# A two-helix minibinder against an OmpR/PhoB-type protein

The target was a bacterial protein containing an OmpR/PhoB-type domain, a fold known for binding DNA. All structures and outcomes here were computed, and none was confirmed by experiment.

Target sequence: MNNRTSANESVVGQMIAVFPNPPSIDLARTLDLAGYRWKAVSSADDAAKSEPVEGWAGAVVMCDEDPEGGWALCRSLRKNDNPVGHVLVLVNGTQLADLELRDDLFDDFCLSPFHPRELESRLRHMFFTEIRGSRESLVEYSGLILNLETYQASFGGQPLDLTYMEYELLKFLAQNPGKVFSRETLLSRVWGYEYFGGARTVDVHIRRLRAKLGEEHANLIQTVRSVGYRFGQSKWSA

Starting binder: HPETEEERKKRKKIAYDAEVEFNNARMILVKALELTPDGNKEARKKIKALIKKISEIIEELIEIEAA

The site included Thr163, Tyr164 and Met165, a loop running from Glu194 through Tyr195 and Phe196 to Gly197 and Gly198, and a helix bearing Arg200, Thr201, Val204, Arg207 and Arg208. The 67-residue binder faced it with two helices. Throughout, residues numbered above 67 are the target's and the rest are the binder's.

## The aromatic loop and Arg208

Y16S+S55N was expected to leave the complex about as strong as that of the starting design, which remained the current lead. On the binder's first helix, Tyr16 had packed against Thr163 and Arg208 and hydrogen-bonded to Glu166 and Lys212; serine only grazed Arg208. On the second helix, Asn55 lost the hydrogen bond Ser55 had made to the Phe196 backbone. New packing of Ile62 on Arg200 and Glu65 on Val204 may have offset these losses.

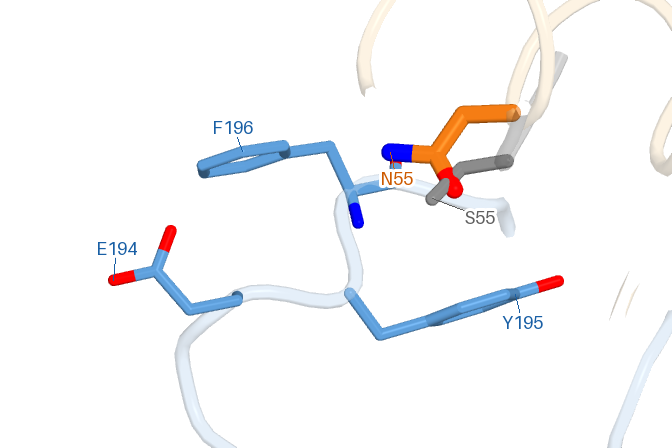
S55N beside target Glu194, Tyr195 and Phe196, with the old side chain gray, the new one orange and target residues blue. These views use one predicted model apiece and draw its polar contacts as dashes; the text goes by what most predictions agree on, which may be fewer bonds.

With E19R+E59S, predicted binding fell far below that of the current lead. The candidate had no reliable placement, so only the old contacts offered clues. Glu19, on the first helix, had formed a salt bridge with Arg208, which an arginine would tend to repel. Glu59, on the second, had hydrogen-bonded to Tyr195 and Thr201, probably beyond a serine's reach.

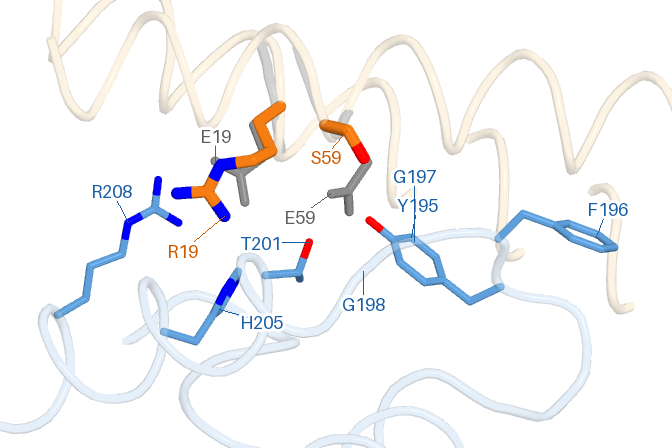
E59S and E19R, overlaid on the earlier pose, with target Tyr195, Thr201 and Arg208.

M27D+S55D also lowered the modelled affinity sharply and left the binding geometry uncertain. Met27, on the first helix, had rested against Tyr164, a contact poorly suited to a short, charged side chain. Asp55 could not donate a side-chain hydrogen bond as serine can, and would bring negative charge near Glu194. Either mutation could have been responsible.

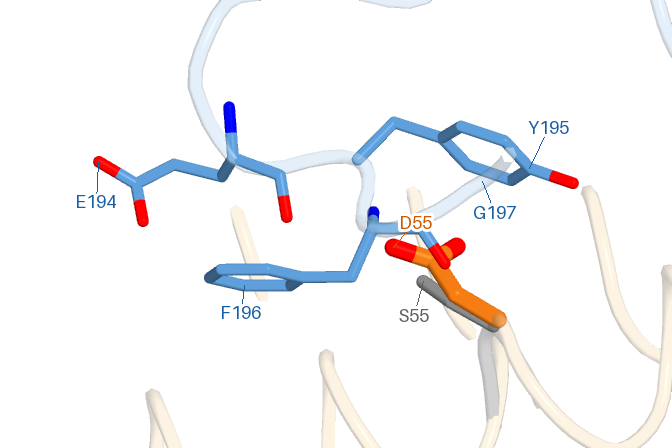
S55D, overlaid on the earlier pose, with target Glu194, Tyr195 and Phe196.

The I51V+A66E candidate was predicted to associate much less readily than the current lead, with no dependable arrangement on the target. On the second helix, Ile51 had packed against Glu194, while Ala66 had only brushed Arg200. Valine is a modest trim, and glutamate might have been expected to suit a nearby arginine, so the contacts did not explain the large loss.

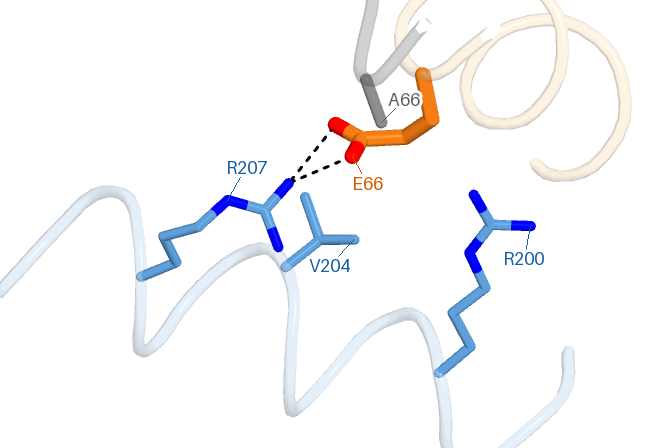
A66E with target Arg200, Val204 and Arg207.

When Y16S+K52R was made, predicted binding went up, and this candidate became the current lead. Ser16 gave up the tyrosine's wider contacts but hydrogen-bonded to Arg208. Arg52, on the second helix, packed on Phe196 as lysine had, and its flat, charged tip may suit an aromatic ring better. Elsewhere, Arg26 and Val30 engaged Glu194 and Ile62 reached Arg200, while Glu59 lost its hydrogen bond to Tyr195. Y16S had brought no gain alongside S55N, which hinted at a role for K52R without isolating it.

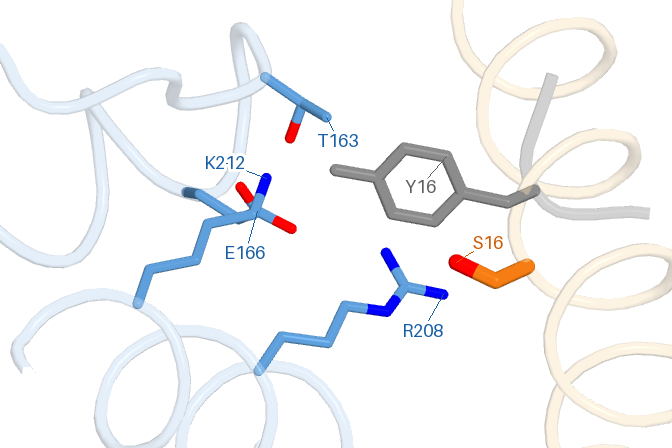
Y16S with target Thr163, Glu166, Arg208 and Lys212.

## The target's arginine-rich helix

L33Q+E65A was predicted to disfavor complex formation strongly. Position 33, on the first helix, made only glancing contact with Glu194 as either leucine or glutamine. Glu65, near the end of the second helix, had packed on Val204 and paired with Arg208, whereas alanine kept no lasting contact. The Ser16 hydrogen bond and the packing of Ile62 on Arg200 also disappeared. Removal of the acidic side chain seemed the likelier cause.

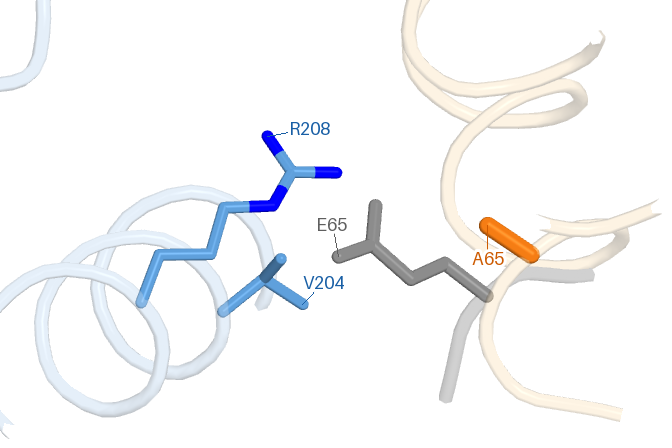
E65A with target Val204 and Arg208.

E59S+I62F was expected to weaken the complex greatly, and no trustworthy structure emerged. Ile62, on the second helix, had nestled against Arg200, Thr201 and Val204, where a rigid phenyl ring may not have fitted. Serine at 59 also removed the glutamate that lay against Gly197, so bulk at 62 could not be blamed alone.

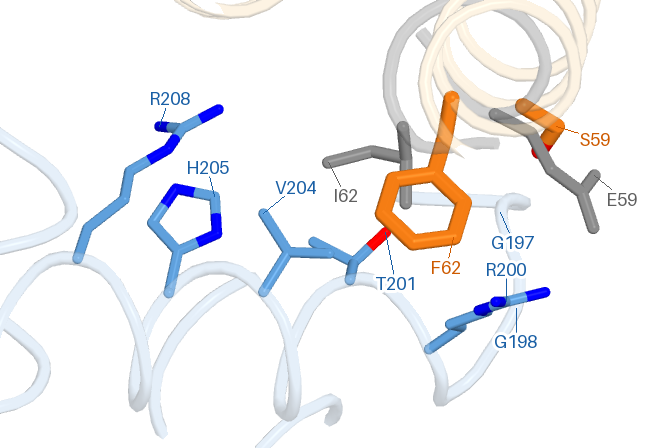
I62F and E59S, overlaid on the earlier pose, with target Gly197, Arg200, Thr201 and Val204.

With E19S+E65R, computed binding was far down on the current lead, and the binder found no settled position. Both glutamates had formed salt bridges with Arg208, one from each helix. The candidate removed one negative charge and reversed the other, plausibly turning attraction into repulsion.

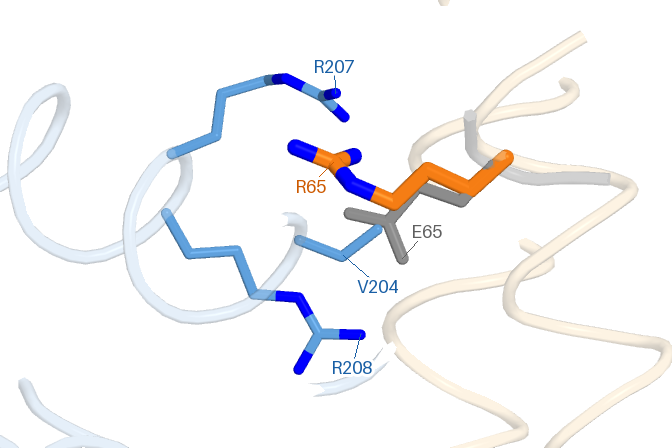
E65R, overlaid on the earlier pose, with target Val204, Arg207 and Arg208.

For I51R+A66R, the predicted affinity was again much lower and the placement unclear. Ile51 had packed on Glu194 and Phe196, and Ala66 on Arg200. Arginine at 66 would put like charges together, but glutamate there had also appeared in a poor candidate. Limited room for a long side chain would fit both results, although position 51 changed each time too.

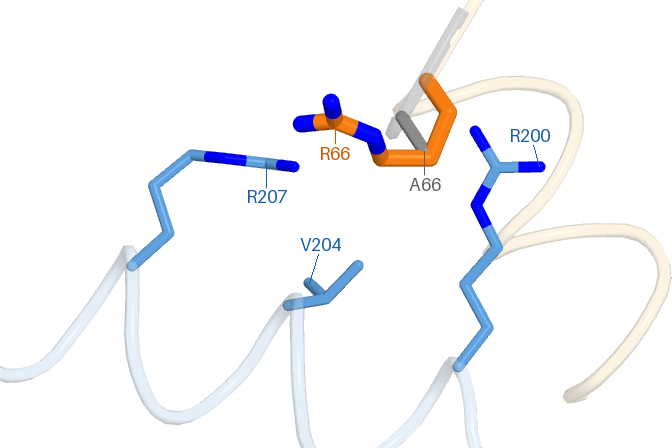
A66R, overlaid on the earlier pose, with target Arg200, Val204 and Arg207.

The E19M+I62R candidate was modelled as associating far less readily than the current lead, without a credible bound arrangement. Methionine could not replace the Glu19 salt bridge to Arg208. Arginine at 62 would put a long, positive side chain where compact isoleucine had met Val204 and Arg200. Like phenylalanine, it may have been too large.

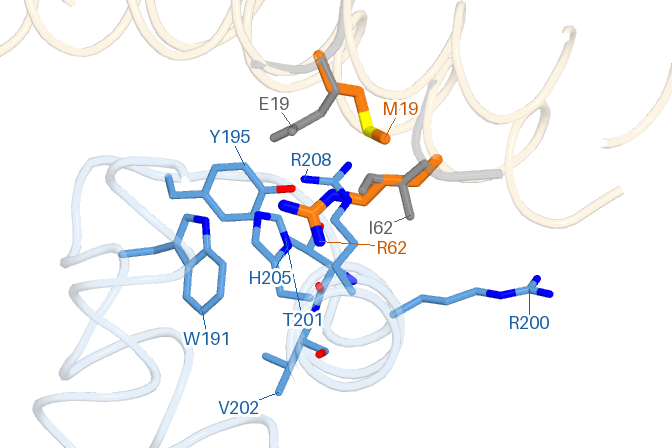
I62R and E19M, overlaid on the earlier pose, with target Arg200, Thr201 and Arg208.

Making S16F+E19D sent predicted binding steeply down and left the new contacts unresolved. Phenylalanine could not keep the Ser16 hydrogen bond to Arg208, although the starting design had accommodated a ring there. Aspartate preserved the charge at 19 but was shorter, suggesting that the salt bridge may need glutamate's reach as well.

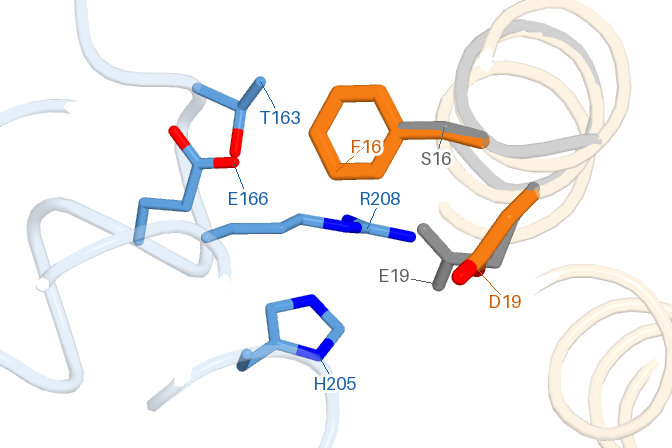
E19D and S16F, overlaid on the earlier pose, with target Thr163, Glu166 and Arg208.

## The loop and its junction with the helix

E59N+E63P was computed to disfavor complex formation heavily, and its geometry remained in doubt. Asparagine removed the charge beside Gly197. Proline abolished the salt bridge from Glu63 to Arg200 and, lacking a backbone amide hydrogen, probably distorted the second helix near Ile62 and Glu65.

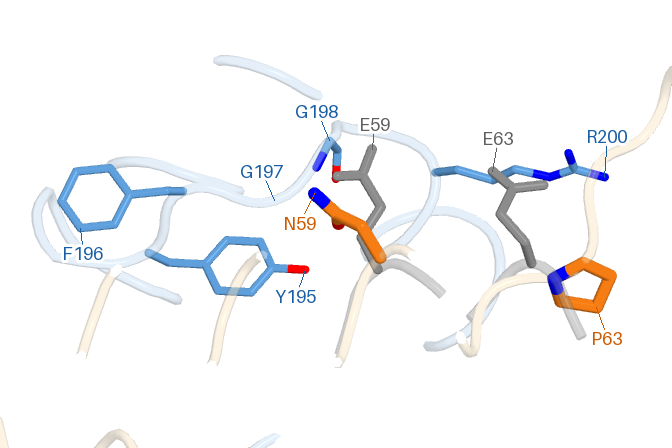
E59N and E63P, overlaid on the earlier pose, with target Gly197, Gly198 and Arg200.

K12R+E59D was expected to strengthen the complex, and both mutations passed into the current lead. Asp59 still packed on Gly197 and added a hydrogen bond to the Gly198 backbone, while Glu65 gained a salt bridge to Arg207. Glycines leave the backbone exposed, which may suit a short carboxylate. On the first helix, Lys12 had made no persistent contact, and Arg12 lay near the like-charged Arg207. E59D therefore seemed the more plausible contributor, though it was not tested alone.

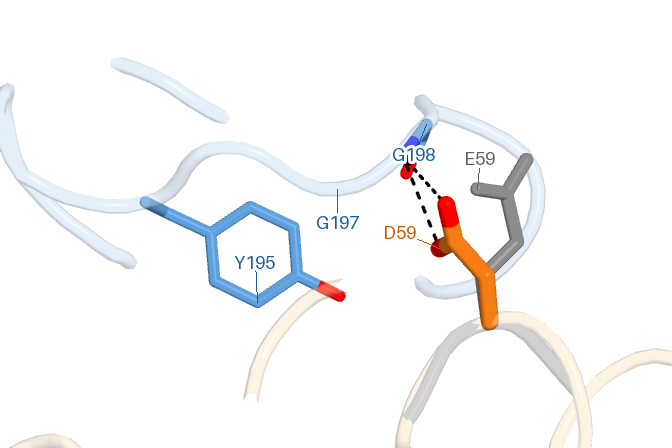
E59D with target Tyr195, Gly197 and Gly198, the old binder being overlaid on the new pose.

With L35D+E65K, predicted binding dropped far below that of the current lead, and no convincing complex was obtained. Lysine reversed the charge of Glu65, which had paired with both Arg207 and Arg208, echoing the losses seen with alanine and arginine there. Leu35, on the first helix, had no stable target contact, although aspartate might have disturbed the binder's own fold.

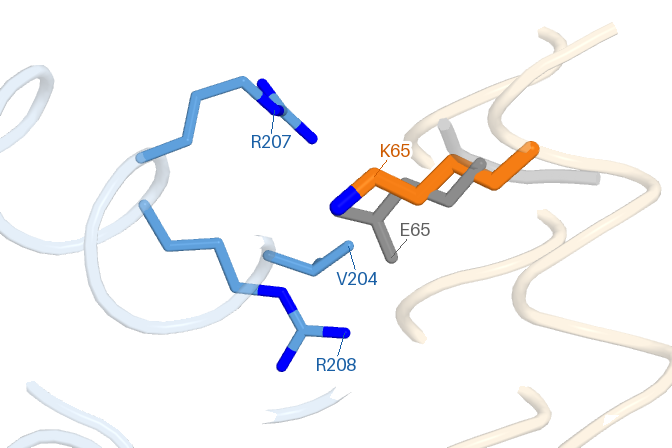
E65K, overlaid on the earlier pose, with target Val204, Arg207 and Arg208.

I51M+S55N raised the modelled affinity and was adopted into the current lead. Ile51 had by then packed only on Phe196, whereas the longer, flexible methionine also reached Glu194. Asn55 kept serine's hydrogen bond to the Phe196 backbone and extended the packing to Tyr195 and Gly197, though Val30 lost touch with Glu194. The same asparagine had hardly engaged the loop in the first candidate, so its fit apparently depended on the other mutations present.

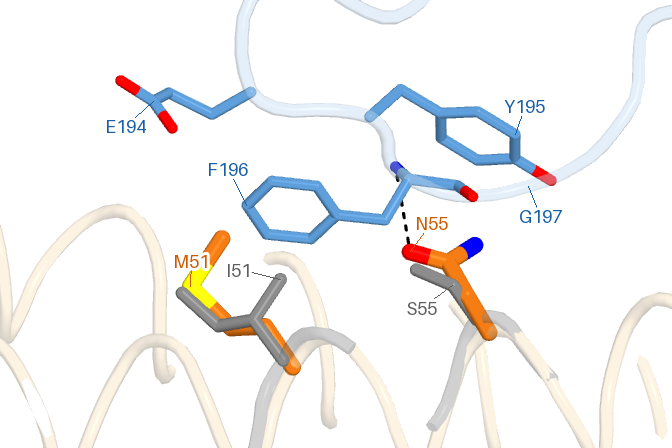
S55N and I51M with target Glu194, Tyr195, Phe196 and Gly197.

The E19A+R26F candidate was predicted to associate much less readily than the current lead and had no well-defined placement. Alanine removed the Glu19 salt bridge to Arg208. Arg26, on the first helix, had packed on Tyr195, and phenylalanine offered that ring neither the same flexibility nor a positive charge. The two effects could not be separated.

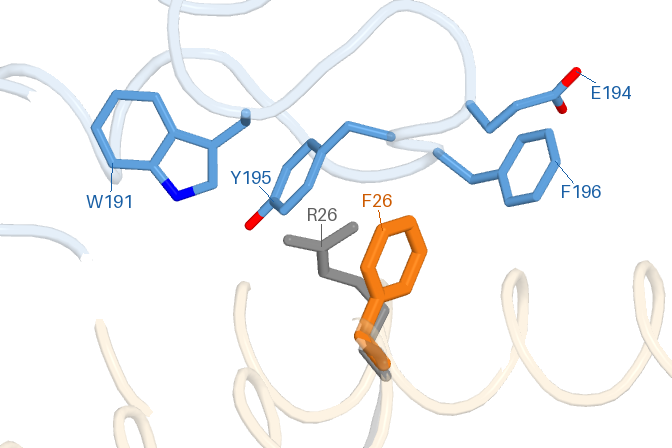
R26F, overlaid on the earlier pose, with target Trp191, Glu194, Tyr195 and Phe196.

## The interface as a whole

The best design carried K12R+Y16S+I51M+K52R+S55N+E59D. It was predicted to bind far better than the starting design, and its interface was modelled with confidence.

Final binder: HPETEEERKKRRKIASDAEVEFNNARMILVKALELTPDGNKEARKKIKALMRKINEIIDELIEIEAA

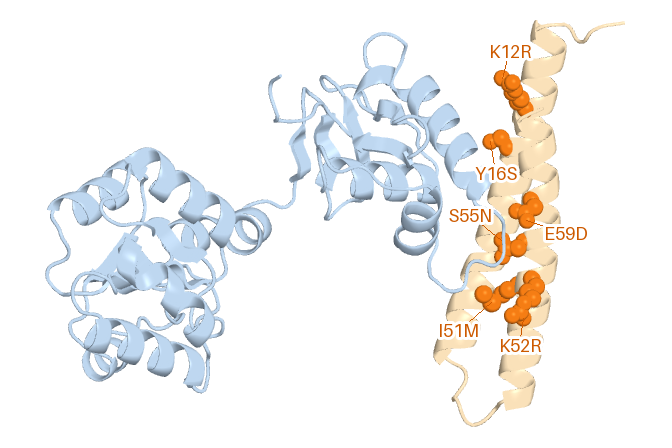
The final complex, with the target pale blue, the binder pale orange and side chains that differ from the start as orange spheres.

The predictions favored acidic binder residues facing the target's arginines: Glu19 and Glu65 against Arg208, and Glu63 against Arg200. Every candidate that replaced one of these fared far worse, even with aspartate at 19. Beside them, they favored compact, hydrophobic Ile62 against Arg200, Thr201 and Val204.

Along the loop, the favored design surrounded Phe196 with the long side chains of Lys48, Met51 and Arg52, while short, polar Asn55 and Asp59 hydrogen-bonded to the backbone at Phe196 and Gly198. On the first helix, Val20, Arg26 and Met27 covered Thr163, Tyr195 and Tyr164, respectively. Position 16 did not appear to need a ring, and Arg12 showed no evident benefit.

The predictions argued against neutral or positive residues at 19 and 65, loss of the acid at 59, bulk at 62 or 66, and proline at 63. Because mutations always came in pairs, these preferences remained inferences, best supported at 19 and 65, where several different replacements pointed the same way.